# Varying the interface of a nanobody against glutathione transferase

The target is a glutathione transferase from Euthyneura, and the binder is a nanobody of 123 residues. All structures and all effects on binding described here are computed, not measured.

Target sequence: MAKLYYFNGRGLGEMVRLTLAAGGIQFTEEFVTEREQFLKLIEDGKLLFKQMPLLEIDGKQIVQSKAIVRYLGKKTGLQGKNDDEALLVDQFFEGGRDFMTPAMMIGISPEDEALATIKKTVLPKYLPIFEKIAAKNGTGYLVGNSLTLADLSLLEPLLVYVEYLGKGIFQDFPALQKFFDTTTGLPRISEYLNGPIRKPKNSPEIVDVVKKVLAWS

Starting design: AVQLQASGGGFVQPGGSLRLSCAASGFISGLKAMGWFRQAPGKEREFVSAIELEFGFTYYADSVKGRFTISRDNSKNTVYLQMNSLRAEDTATYYCAASERVFYFTKEYFQYWGQGTQVTVSS

Modelled complex:
Amino acid sequence: MAKLYYFNGRGLGEMVRLTLAAGGIQFTEEFVTEREQFLKLIEDGKLLFKQMPLLEIDGKQIVQSKAIVRYLGKKTGLQGKNDDEALLVDQFFEGGRDFMTPAMMIGISPEDEALATIKKTVLPKYLPIFEKIAAKNGTGYLVGNSLTLADLSLLEPLLVYVEYLGKGIFQDFPALQKFFDTTTGLPRISEYLNGPIRKPKNSPEIVDVVKKVLAWS
Amino acid sequence: AVQLQASGGGFVQPGGSLRLSCAASGFISGLKAMGWFRQAPGKEREFVSAIELEFGFTYYADSVKGRFTISRDNSKNTVYLQMNSLRAEDTATYYCAASERVFYFTKEYFQYWGQGTQVTVSS
Repeated sequence: MAKLYYFNGRGLGEMVRLTLAAGGIQFTEEFVTEREQFLKLIEDGKLLFKQMPLLEIDGKQIVQSKAIVRYLGKKTGLQGKNDDEALLVDQFFEGGRDFMTPAMMIGISPEDEALATIKKTVLPKYLPIFEKIAAKNGTGYLVGNSLTLADLSLLEPLLVYVEYLGKGIFQDFPALQKFFDTTTGLPRISEYLNGPIRKPKNSPEIVDVVKKVLAWS
Repeated sequence: AVQLQASGGGFVQPGGSLRLSCAASGFISGLKAMGWFRQAPGKEREFVSAIELEFGFTYYADSVKGRFTISRDNSKNTVYLQMNSLRAEDTATYYCAASERVFYFTKEYFQYWGQGTQVTVSS
């Protein structure tokens, strides 16, 4: 049984949750809601870099969200079938992480301005790139004919952008529309997205908790 | 190394305005955010404002929202803080800071600091 230590919100924990779910790994969560809890984890030596998320799995305490996700991908067969596919998976995984950064800023920036920036600059940069990747592969996945970490890395920001802006963002991007429908339609992913573990949009309340725990003004 | 040069401080009456500038130089390609902190005598340094450098997302402390505006000039690697409707409680040394990260705008997550520039608002 895996155990995830993070805030009761998406943040850097959500990619971990999505990967655990897609890989069929059951997990429990320890929500950090007070600064004293966070400092206790540091005092106990559980947070190597004094940051969350922390995943306890297989007798290991793993930090750094991308390292955690790569460990889980290896464990569950999501890193590609061979070295050539693994290179593409890692490349597109990192691209998806870059694409996710603006989505995370929505919760800490003035929302109307953030959404305008996303429509005007972020989506025009990334959607054509990923459309070309998905169209070239032609399977509904970014690499090969089955789910990889590349797909999960792209799916996370798309879920956020669809949530705020609607599926109309795919109007000129049919391969991304197929990608989104294919990946959200997979049984484990569909169950996670529609289930009780999936965190809602970040709210002012969770942002205040994060500020309190990290001593962020 | 990254060097941050802050300027534009001064003395102003309540209700007045000042514009601070901070120019970044050196190995700046890894910078993801720049911003401003301030420290009044006898108080801890506190966050004022930050801007994310790729797309221009902005963030403000509640105490300055609506009065202060952060902006940037990519061609000069410079950020600006336009401070309007200044109050006595805005009196502080203002520090420019830069970070290689974008998610956390606390002093612990800013790696590079400029020398301060004094802002004094007479009461």

Residues are numbered sequentially along each chain, not by an antibody scheme, and mutations always refer to the binder.

The starting design meets a mostly helical surface with two loops. In CDR2, Glu54 forms a salt bridge with target Lys125, while Phe55 and Phe57 lie against a patch around target Pro102 and Val122. Binder Thr58 and Tyr59 form hydrogen bonds to target Ser109 and Lys211, respectively. In CDR3, residues 102 to 106 cover a largely nonpolar area that includes target Met104, Met105, Ile108, Leu214 and Trp216.

1. Arg101Tyr replaces a CDR3 arginine that only grazes target Gln51. The variant is predicted to perform on par with the starting design, which is kept. The tyrosine finds no lasting partner, although binder Tyr60 now meets target Pro110 and binder Phe103 meets target Met105. Position 101 probably lies too far toward the edge of the interface to matter much.

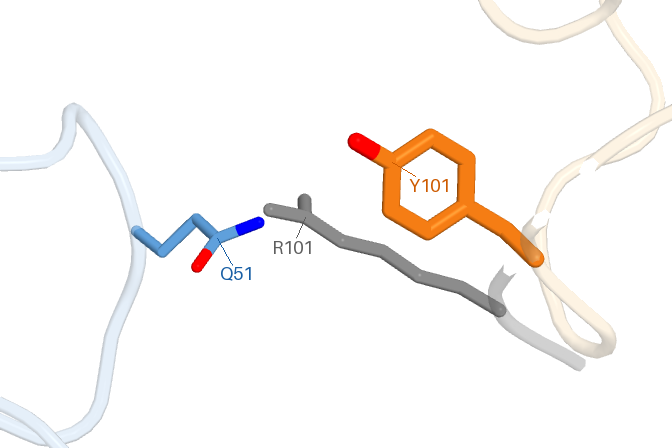
Arg101Tyr near target Gln51, with the old side chain in gray, the new one in orange and the target in blue. Throughout, dashed lines are the polar contacts of just the one model drawn; the text follows the consensus of the predictions, so the two can differ.

2. Phe55Ile+Phe103Tyr changes a ring in each loop. Binder Phe55 rests against target Pro102, Thr121, Val122 and Lys125, and binder Phe103 against target Thr101 and Met104. Predicted binding goes down sharply, and the pair is dropped. The variant cannot be placed reliably on the target, so its contacts are unknown. A branched isoleucine may fit poorly where a flat ring lay, but either mutation could be responsible.

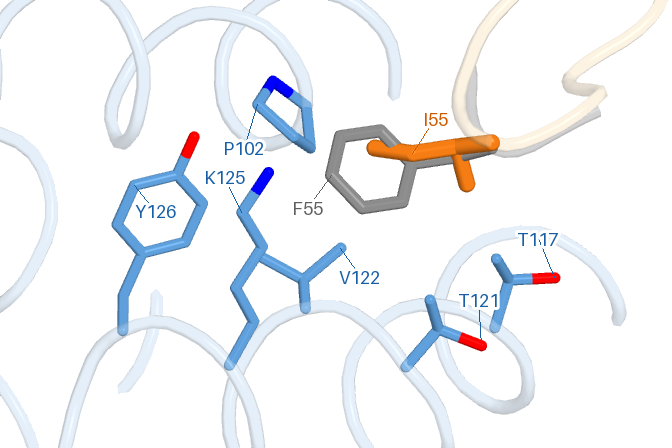
Phe55Ile with target Pro102, Thr117, Thr121, Val122, Lys125 and Tyr126.

3. Phe55Leu changes only the ring that lies against target Pro102, Thr121, Val122 and Lys125. This variant is expected to bind less tightly than the starting design and is set aside. Again, no dependable bound structure emerges. Since leucine is also hydrophobic, the loss suggests that the patch needs the size or flat face of phenylalanine as well as its nonpolar character.

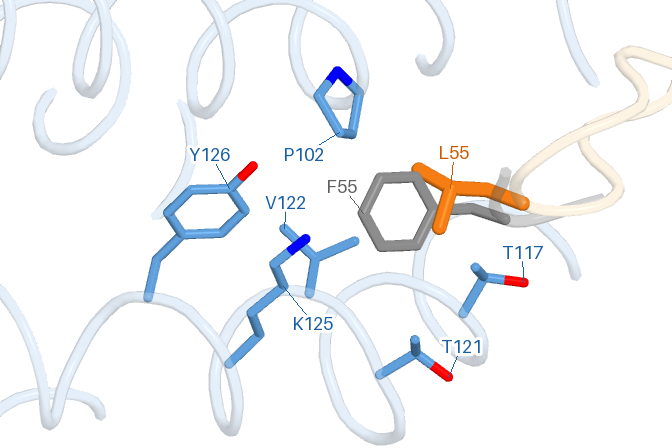
Phe55Leu with target Pro102, Thr117, Thr121, Val122, Lys125 and Tyr126.

4. Phe103Leu makes the same substitution in CDR3, where the ring touches target Thr101 and Met104. In the model, it leaves the binder no more or less sticky, and it is not adopted. Leucine keeps the contact with target Met104 and gives up Thr101. An aromatic ring appears dispensable here, which shows how much the cost of a substitution depends on its surroundings.

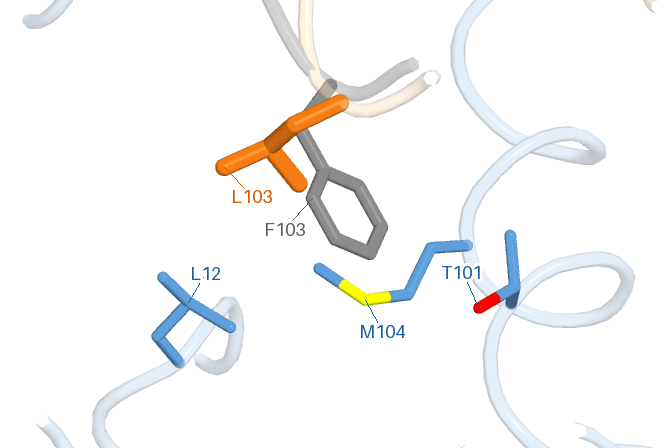
Phe103Leu with target Leu12, Thr101 and Met104.

5. Tyr59Trp enlarges a CDR2 residue that leans on target Ile108 and Trp216 and forms a hydrogen bond to Lys211. The computed effect on binding is neutral, so tyrosine stays. Tryptophan instead lies against target Met105 and Ser109 and forms a hydrogen bond to the backbone of Ile108. One set of interactions seems to have been traded for another of similar worth.

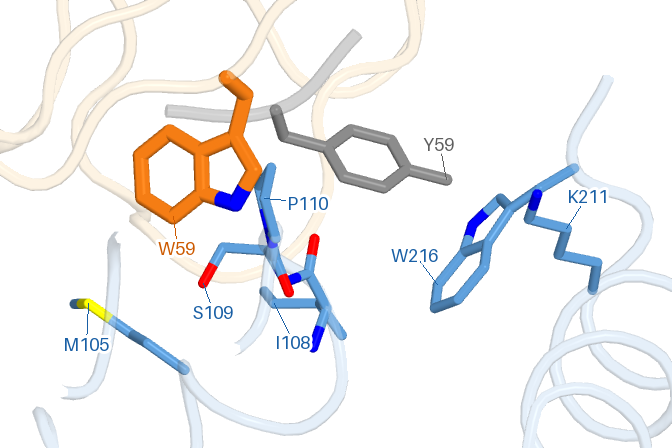
Tyr59Trp with target Met105, Ile108, Ser109, Pro110, Lys211 and Trp216.

6. Phe57Leu+Phe105Val shrinks two side chains. Binder Phe57 spans target Pro102, Met105, Ala114, Thr117, Ile118 and Val122. Binder Phe105 touches target Ile108 and Trp216, with a backbone hydrogen bond to the latter. Predicted binding is preserved, and the starting design remains the best so far. Leucine loses target Ile118 and Val122, valine makes no stable contact, and binder Phe55 gains target Tyr126. Smaller nonpolar residues seem tolerable here, perhaps because the neighboring packing adjusts.

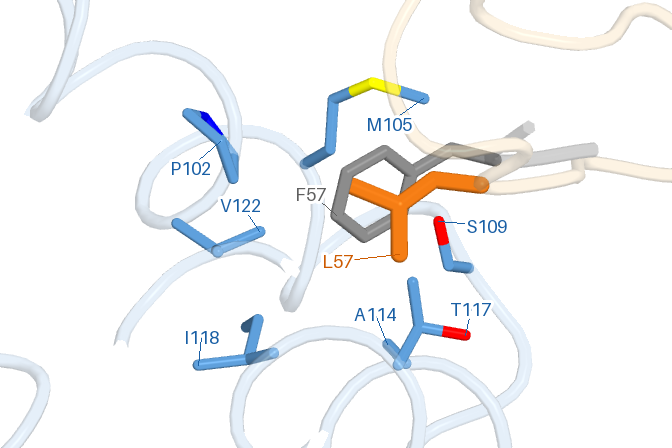
Phe57Leu with target Pro102, Met105, Ser109, Ala114, Thr117, Ile118 and Val122.

7. Phe55Asn puts a small polar amide in place of the ring that contacts target Pro102, Thr121, Val122 and Lys125. The variant is predicted to perform far worse than the starting design and is discarded. Its position on the target is uncertain. The loss exceeds that with leucine, plausibly because asparagine gives up hydrophobic character as well as shape.

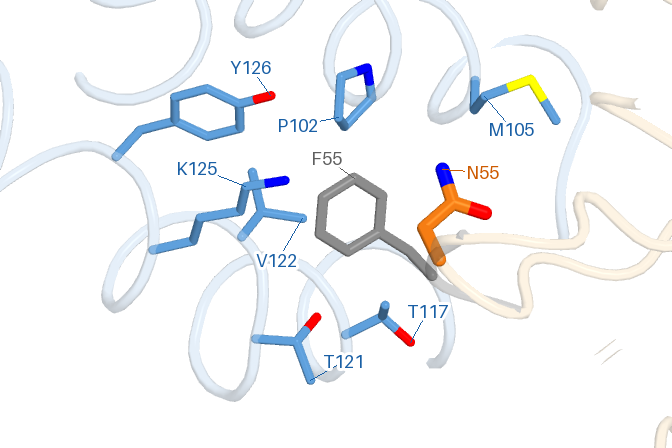
Phe55Asn, laid onto the earlier design's pose, with target Pro102, Met105, Thr117, Thr121, Val122, Lys125 and Tyr126.

8. Phe103Thr puts a small polar residue in place of the ring beside target Thr101 and Met104. Computed binding stays put, and the mutation is not carried forward. Threonine has no persistent contact with the target, while binder Tyr109 gains a hydrogen bond to target Gln51. Together with the leucine variant, this suggests that phenylalanine contributes little at position 103.

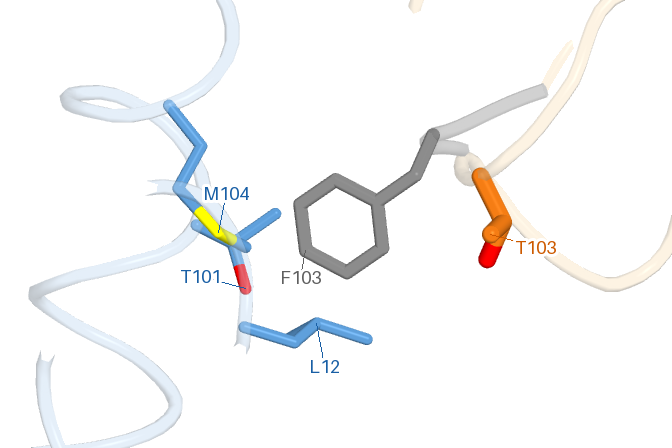
Phe103Thr with target Leu12, Thr101 and Met104.

9. Phe55Tyr+Phe57Ile alters both CDR2 rings that share target Pro102 and Val122. The variant is expected to bind far less tightly than the starting design, and neither mutation is kept. There is no trustworthy structure from which to read contacts. The added hydroxyl may be hard to accommodate, or isoleucine's branching near the backbone may disturb the loop, but the two effects cannot be separated.

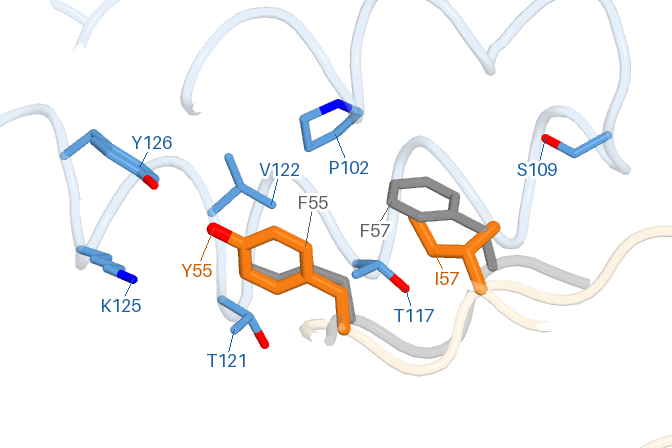
Phe55Tyr+Phe57Ile with target Pro102, Ser109, Thr117, Thr121, Val122, Lys125 and Tyr126.

10. Thr58Pro changes the CDR2 residue that makes a backbone hydrogen bond to target Ser109. In the model, it renders the binder much stickier, and this variant becomes the best design so far. Proline keeps the hydrogen bond and also rests against target Glu113. Binder Phe57 gains target Ser109, and binder Phe103 gains target Met105. Because proline restricts backbone rotation, it may hold CDR2 in a shape that suits the target and so lower the cost of ordering the loop.

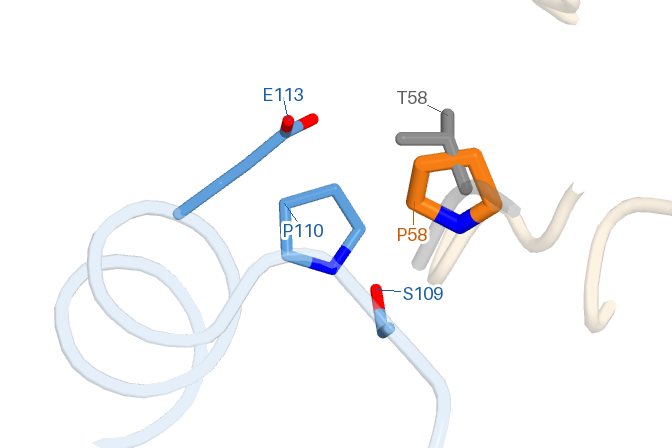
Thr58Pro with target Ser109, Pro110 and Glu113.

11. Pro58Thr+Tyr109Arg removes the proline beside target Ser109 and Glu113 and replaces a CDR3 tyrosine that brushes target Lys50 and Gln51. Predicted binding is greatly diminished, so the proline design stands. Threonine forms a hydrogen bond to target Glu113, and arginine reaches target Trp216. Among other shifts, binder Phe57 loses target Ser109, and binder Asp62 loses a salt bridge with target Lys211. Removing proline is the likely cause, given its effect alone, though arginine may contribute.

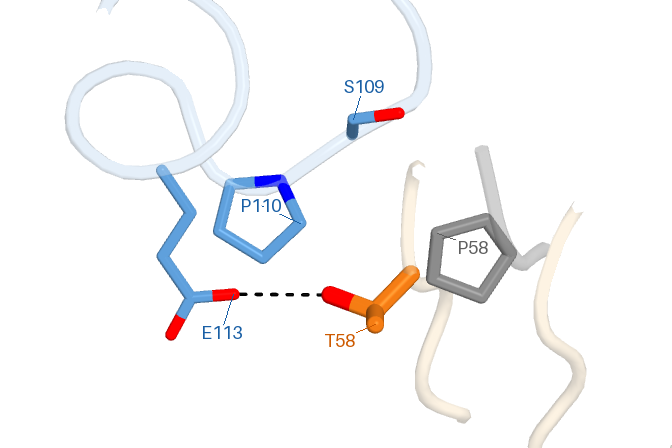
Pro58Thr with target Ser109, Pro110 and Glu113.

12. Arg101Asp reverses the charge of the CDR3 residue that skims target Gln51. The computed effect is neutral relative to the best design so far, and arginine stays. Aspartate holds no steady contact. Elsewhere, binder Phe47 gains target Ser217, and binder Phe103 loses target Met105. Positive, aromatic and negative side chains all fare alike, as would be expected of a peripheral position.

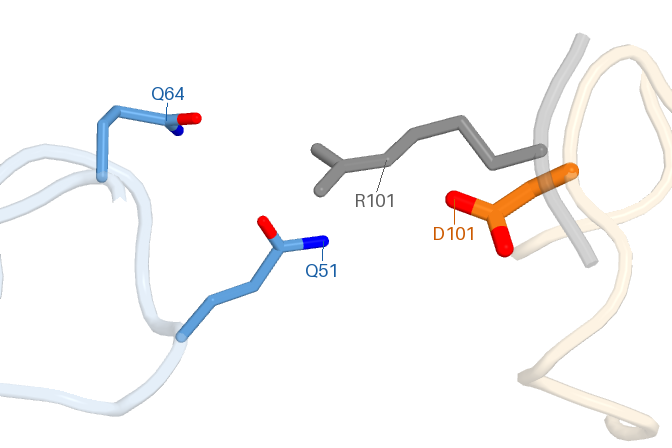
Arg101Asp with target Gln51 and Gln64.

13. Tyr104Gln+Tyr109Gly removes two CDR3 rings. In the best design so far, Tyr104 lies against target Gln51 and forms a hydrogen bond to it, while binder Tyr109 lightly touches target Lys50 and Gln51. The variant is predicted to perform better, and both mutations are carried forward with Pro58. Neither new residue engages the target steadily, and binder Asp62 comes near the like-charged target Asp208. These contacts do not explain the gain. CDR3 may settle more easily with less bulk, but neither mutation can be credited alone.

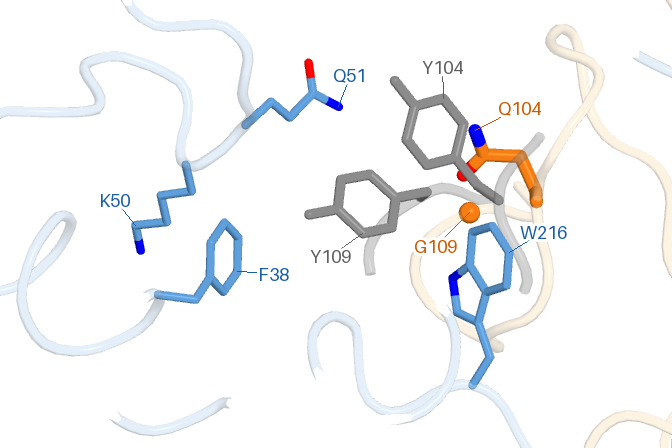
Tyr104Gln+Tyr109Gly with target Phe38, Lys50, Gln51 and Trp216.

14. Phe55Tyr+Pro58Thr adds a hydroxyl to the ring against target Pro102, Thr121, Val122 and Lys125, and removes the proline next to target Ser109 and Glu113. Predicted binding falls steeply, and the pair is rejected. Tyrosine loses target Lys125, while threonine keeps the backbone hydrogen bond but loses target Glu113. Binder Phe57 loses target Ser109, and binder Tyr59 trades target Met105 for a hydrogen bond to Lys211. The missing proline could account for much of the drop, leaving the cost of tyrosine uncertain.

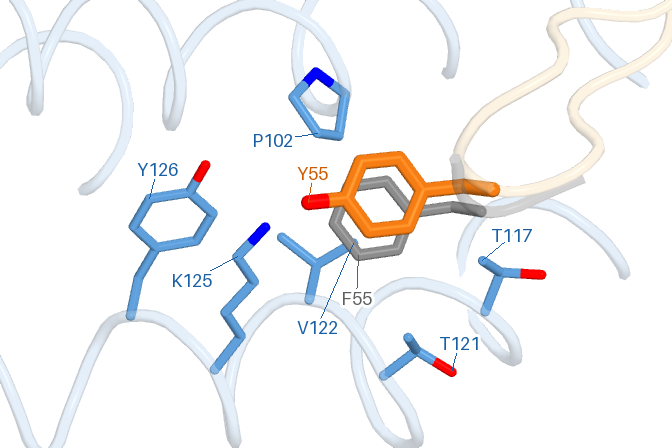
Phe55Tyr with target Pro102, Thr117, Thr121, Val122, Lys125 and Tyr126.

15. Tyr59Phe+Phe105Pro changes two residues that share target Ile108. Binder Tyr59 also touches target Met105, and binder Phe105 touches target Trp216. The variant is expected to bind less tightly than the best design so far and is not kept. The new Phe59 retains its partners and adds target Ser109, whereas the new Pro105 touches only target Trp216. Since valine was tolerated at 105 in an earlier pair, lost packing alone is a weak explanation. Proline may strain CDR3, or the hydroxyl at 59 may matter.

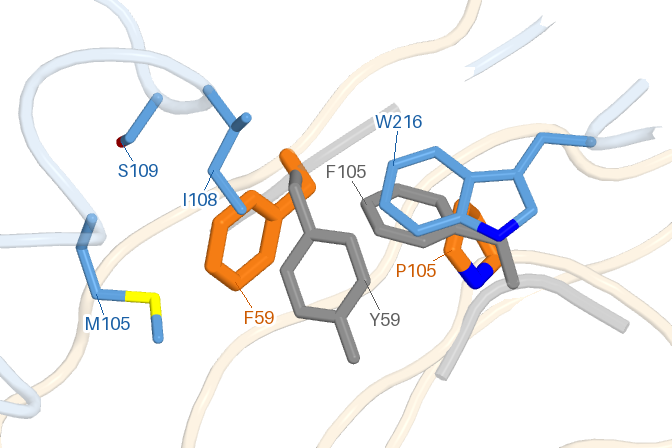
Tyr59Phe+Phe105Pro with target Met105, Ile108, Ser109 and Trp216.

16. Phe57Arg+Tyr59His makes two CDR2 residues more polar. Binder Phe57 covers target Pro102, Met105, Ser109, Ala114, Thr117, Ile118 and Val122, and binder Tyr59 meets target Met105 and Ile108. Computed binding is severely diminished, and both mutations are dropped. No reliable bound arrangement is found. Burying arginine's charge against a mostly nonpolar surface is probably costly, although histidine may share the blame.

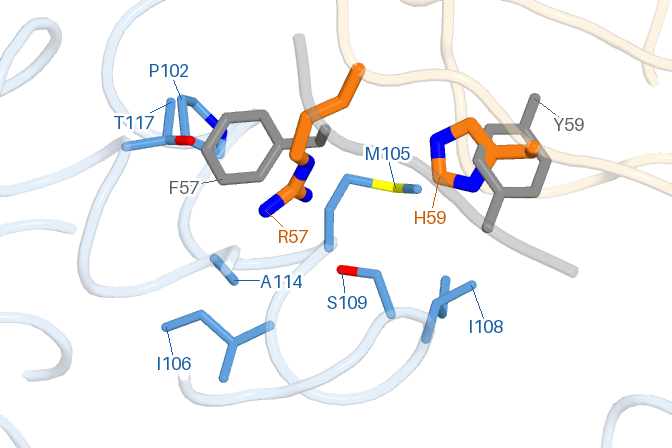
Phe57Arg+Tyr59His with target Pro102, Met105, Ile106, Ile108, Ser109, Ala114 and Thr117.

17. Phe103Met replaces a CDR3 ring that now touches target Thr101, Met104, Met105 and Ile108. It is predicted to make the binder stickier than the best design so far, and it is kept. Methionine retains target Met104, Met105 and Ile108 and gives up Thr101. With no added partner to explain the gain, its flexible, unbranched chain may simply fit this surface more comfortably. Leucine and threonine were tried in the starting design, so they are not directly comparable.

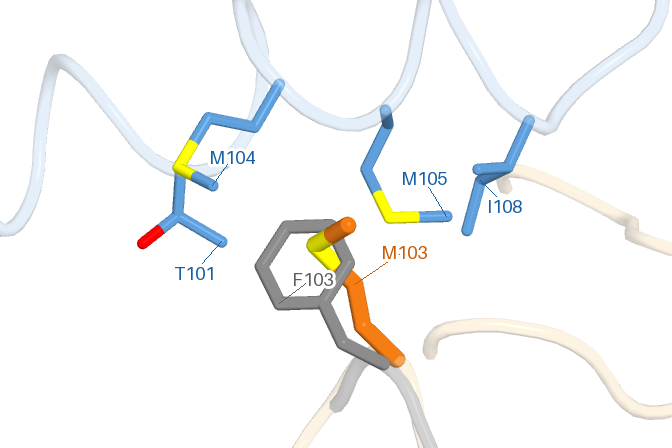
Phe103Met with target Thr101, Met104, Met105 and Ile108.

The best design overall carries Thr58Pro+Phe103Met+Tyr104Gln+Tyr109Gly. It is predicted to bind far better than the starting design, and its interface is modelled with confidence.

Final design: AVQLQASGGGFVQPGGSLRLSCAASGFISGLKAMGWFRQAPGKEREFVSAIELEFGFPYYADSVKGRFTISRDNSKNTVYLQMNSLRAEDTATYYCAASERVMQFTKEGFQYWGQGTQVTVSS

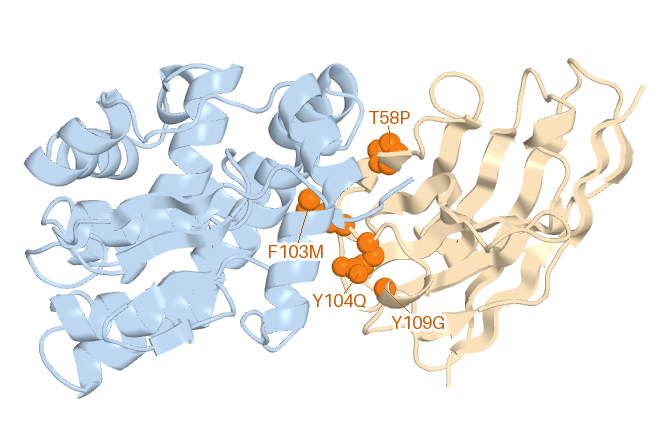
The whole final complex, with the target in pale blue, the binder in pale orange and the side chains that differ from the start as orange spheres.

Against this target, the predictions favor a hydrophobic CDR2 with phenylalanine at 55, facing target Pro102, Thr121, Val122, Lys125 and Tyr126, and proline at 58, beside target Ser109 and Glu113. They support a nonpolar residue such as phenylalanine or leucine at 57, and tyrosine or tryptophan at 59. Salt bridges from binder Glu54 to target Lys125 and from binder Asp62 to target Lys211 flank this core, though neither binder residue was varied.

In CDR3, the predictions favor methionine at 103, against target Met104, Met105 and Ile108, and glutamine at 104 together with glycine at 109. Binder Phe105 covers target Ile108 and Trp216 but appears replaceable by valine, and position 101 accepts very different side chains. The clearest things to avoid are a smaller or polar residue at 55 and the loss of proline at 58. Arginine at 57 with histidine at 59, tyrosine at 55 with isoleucine at 57, and phenylalanine at 59 with proline at 105 are also predicted to weaken binding, though that evidence applies only to the pairs.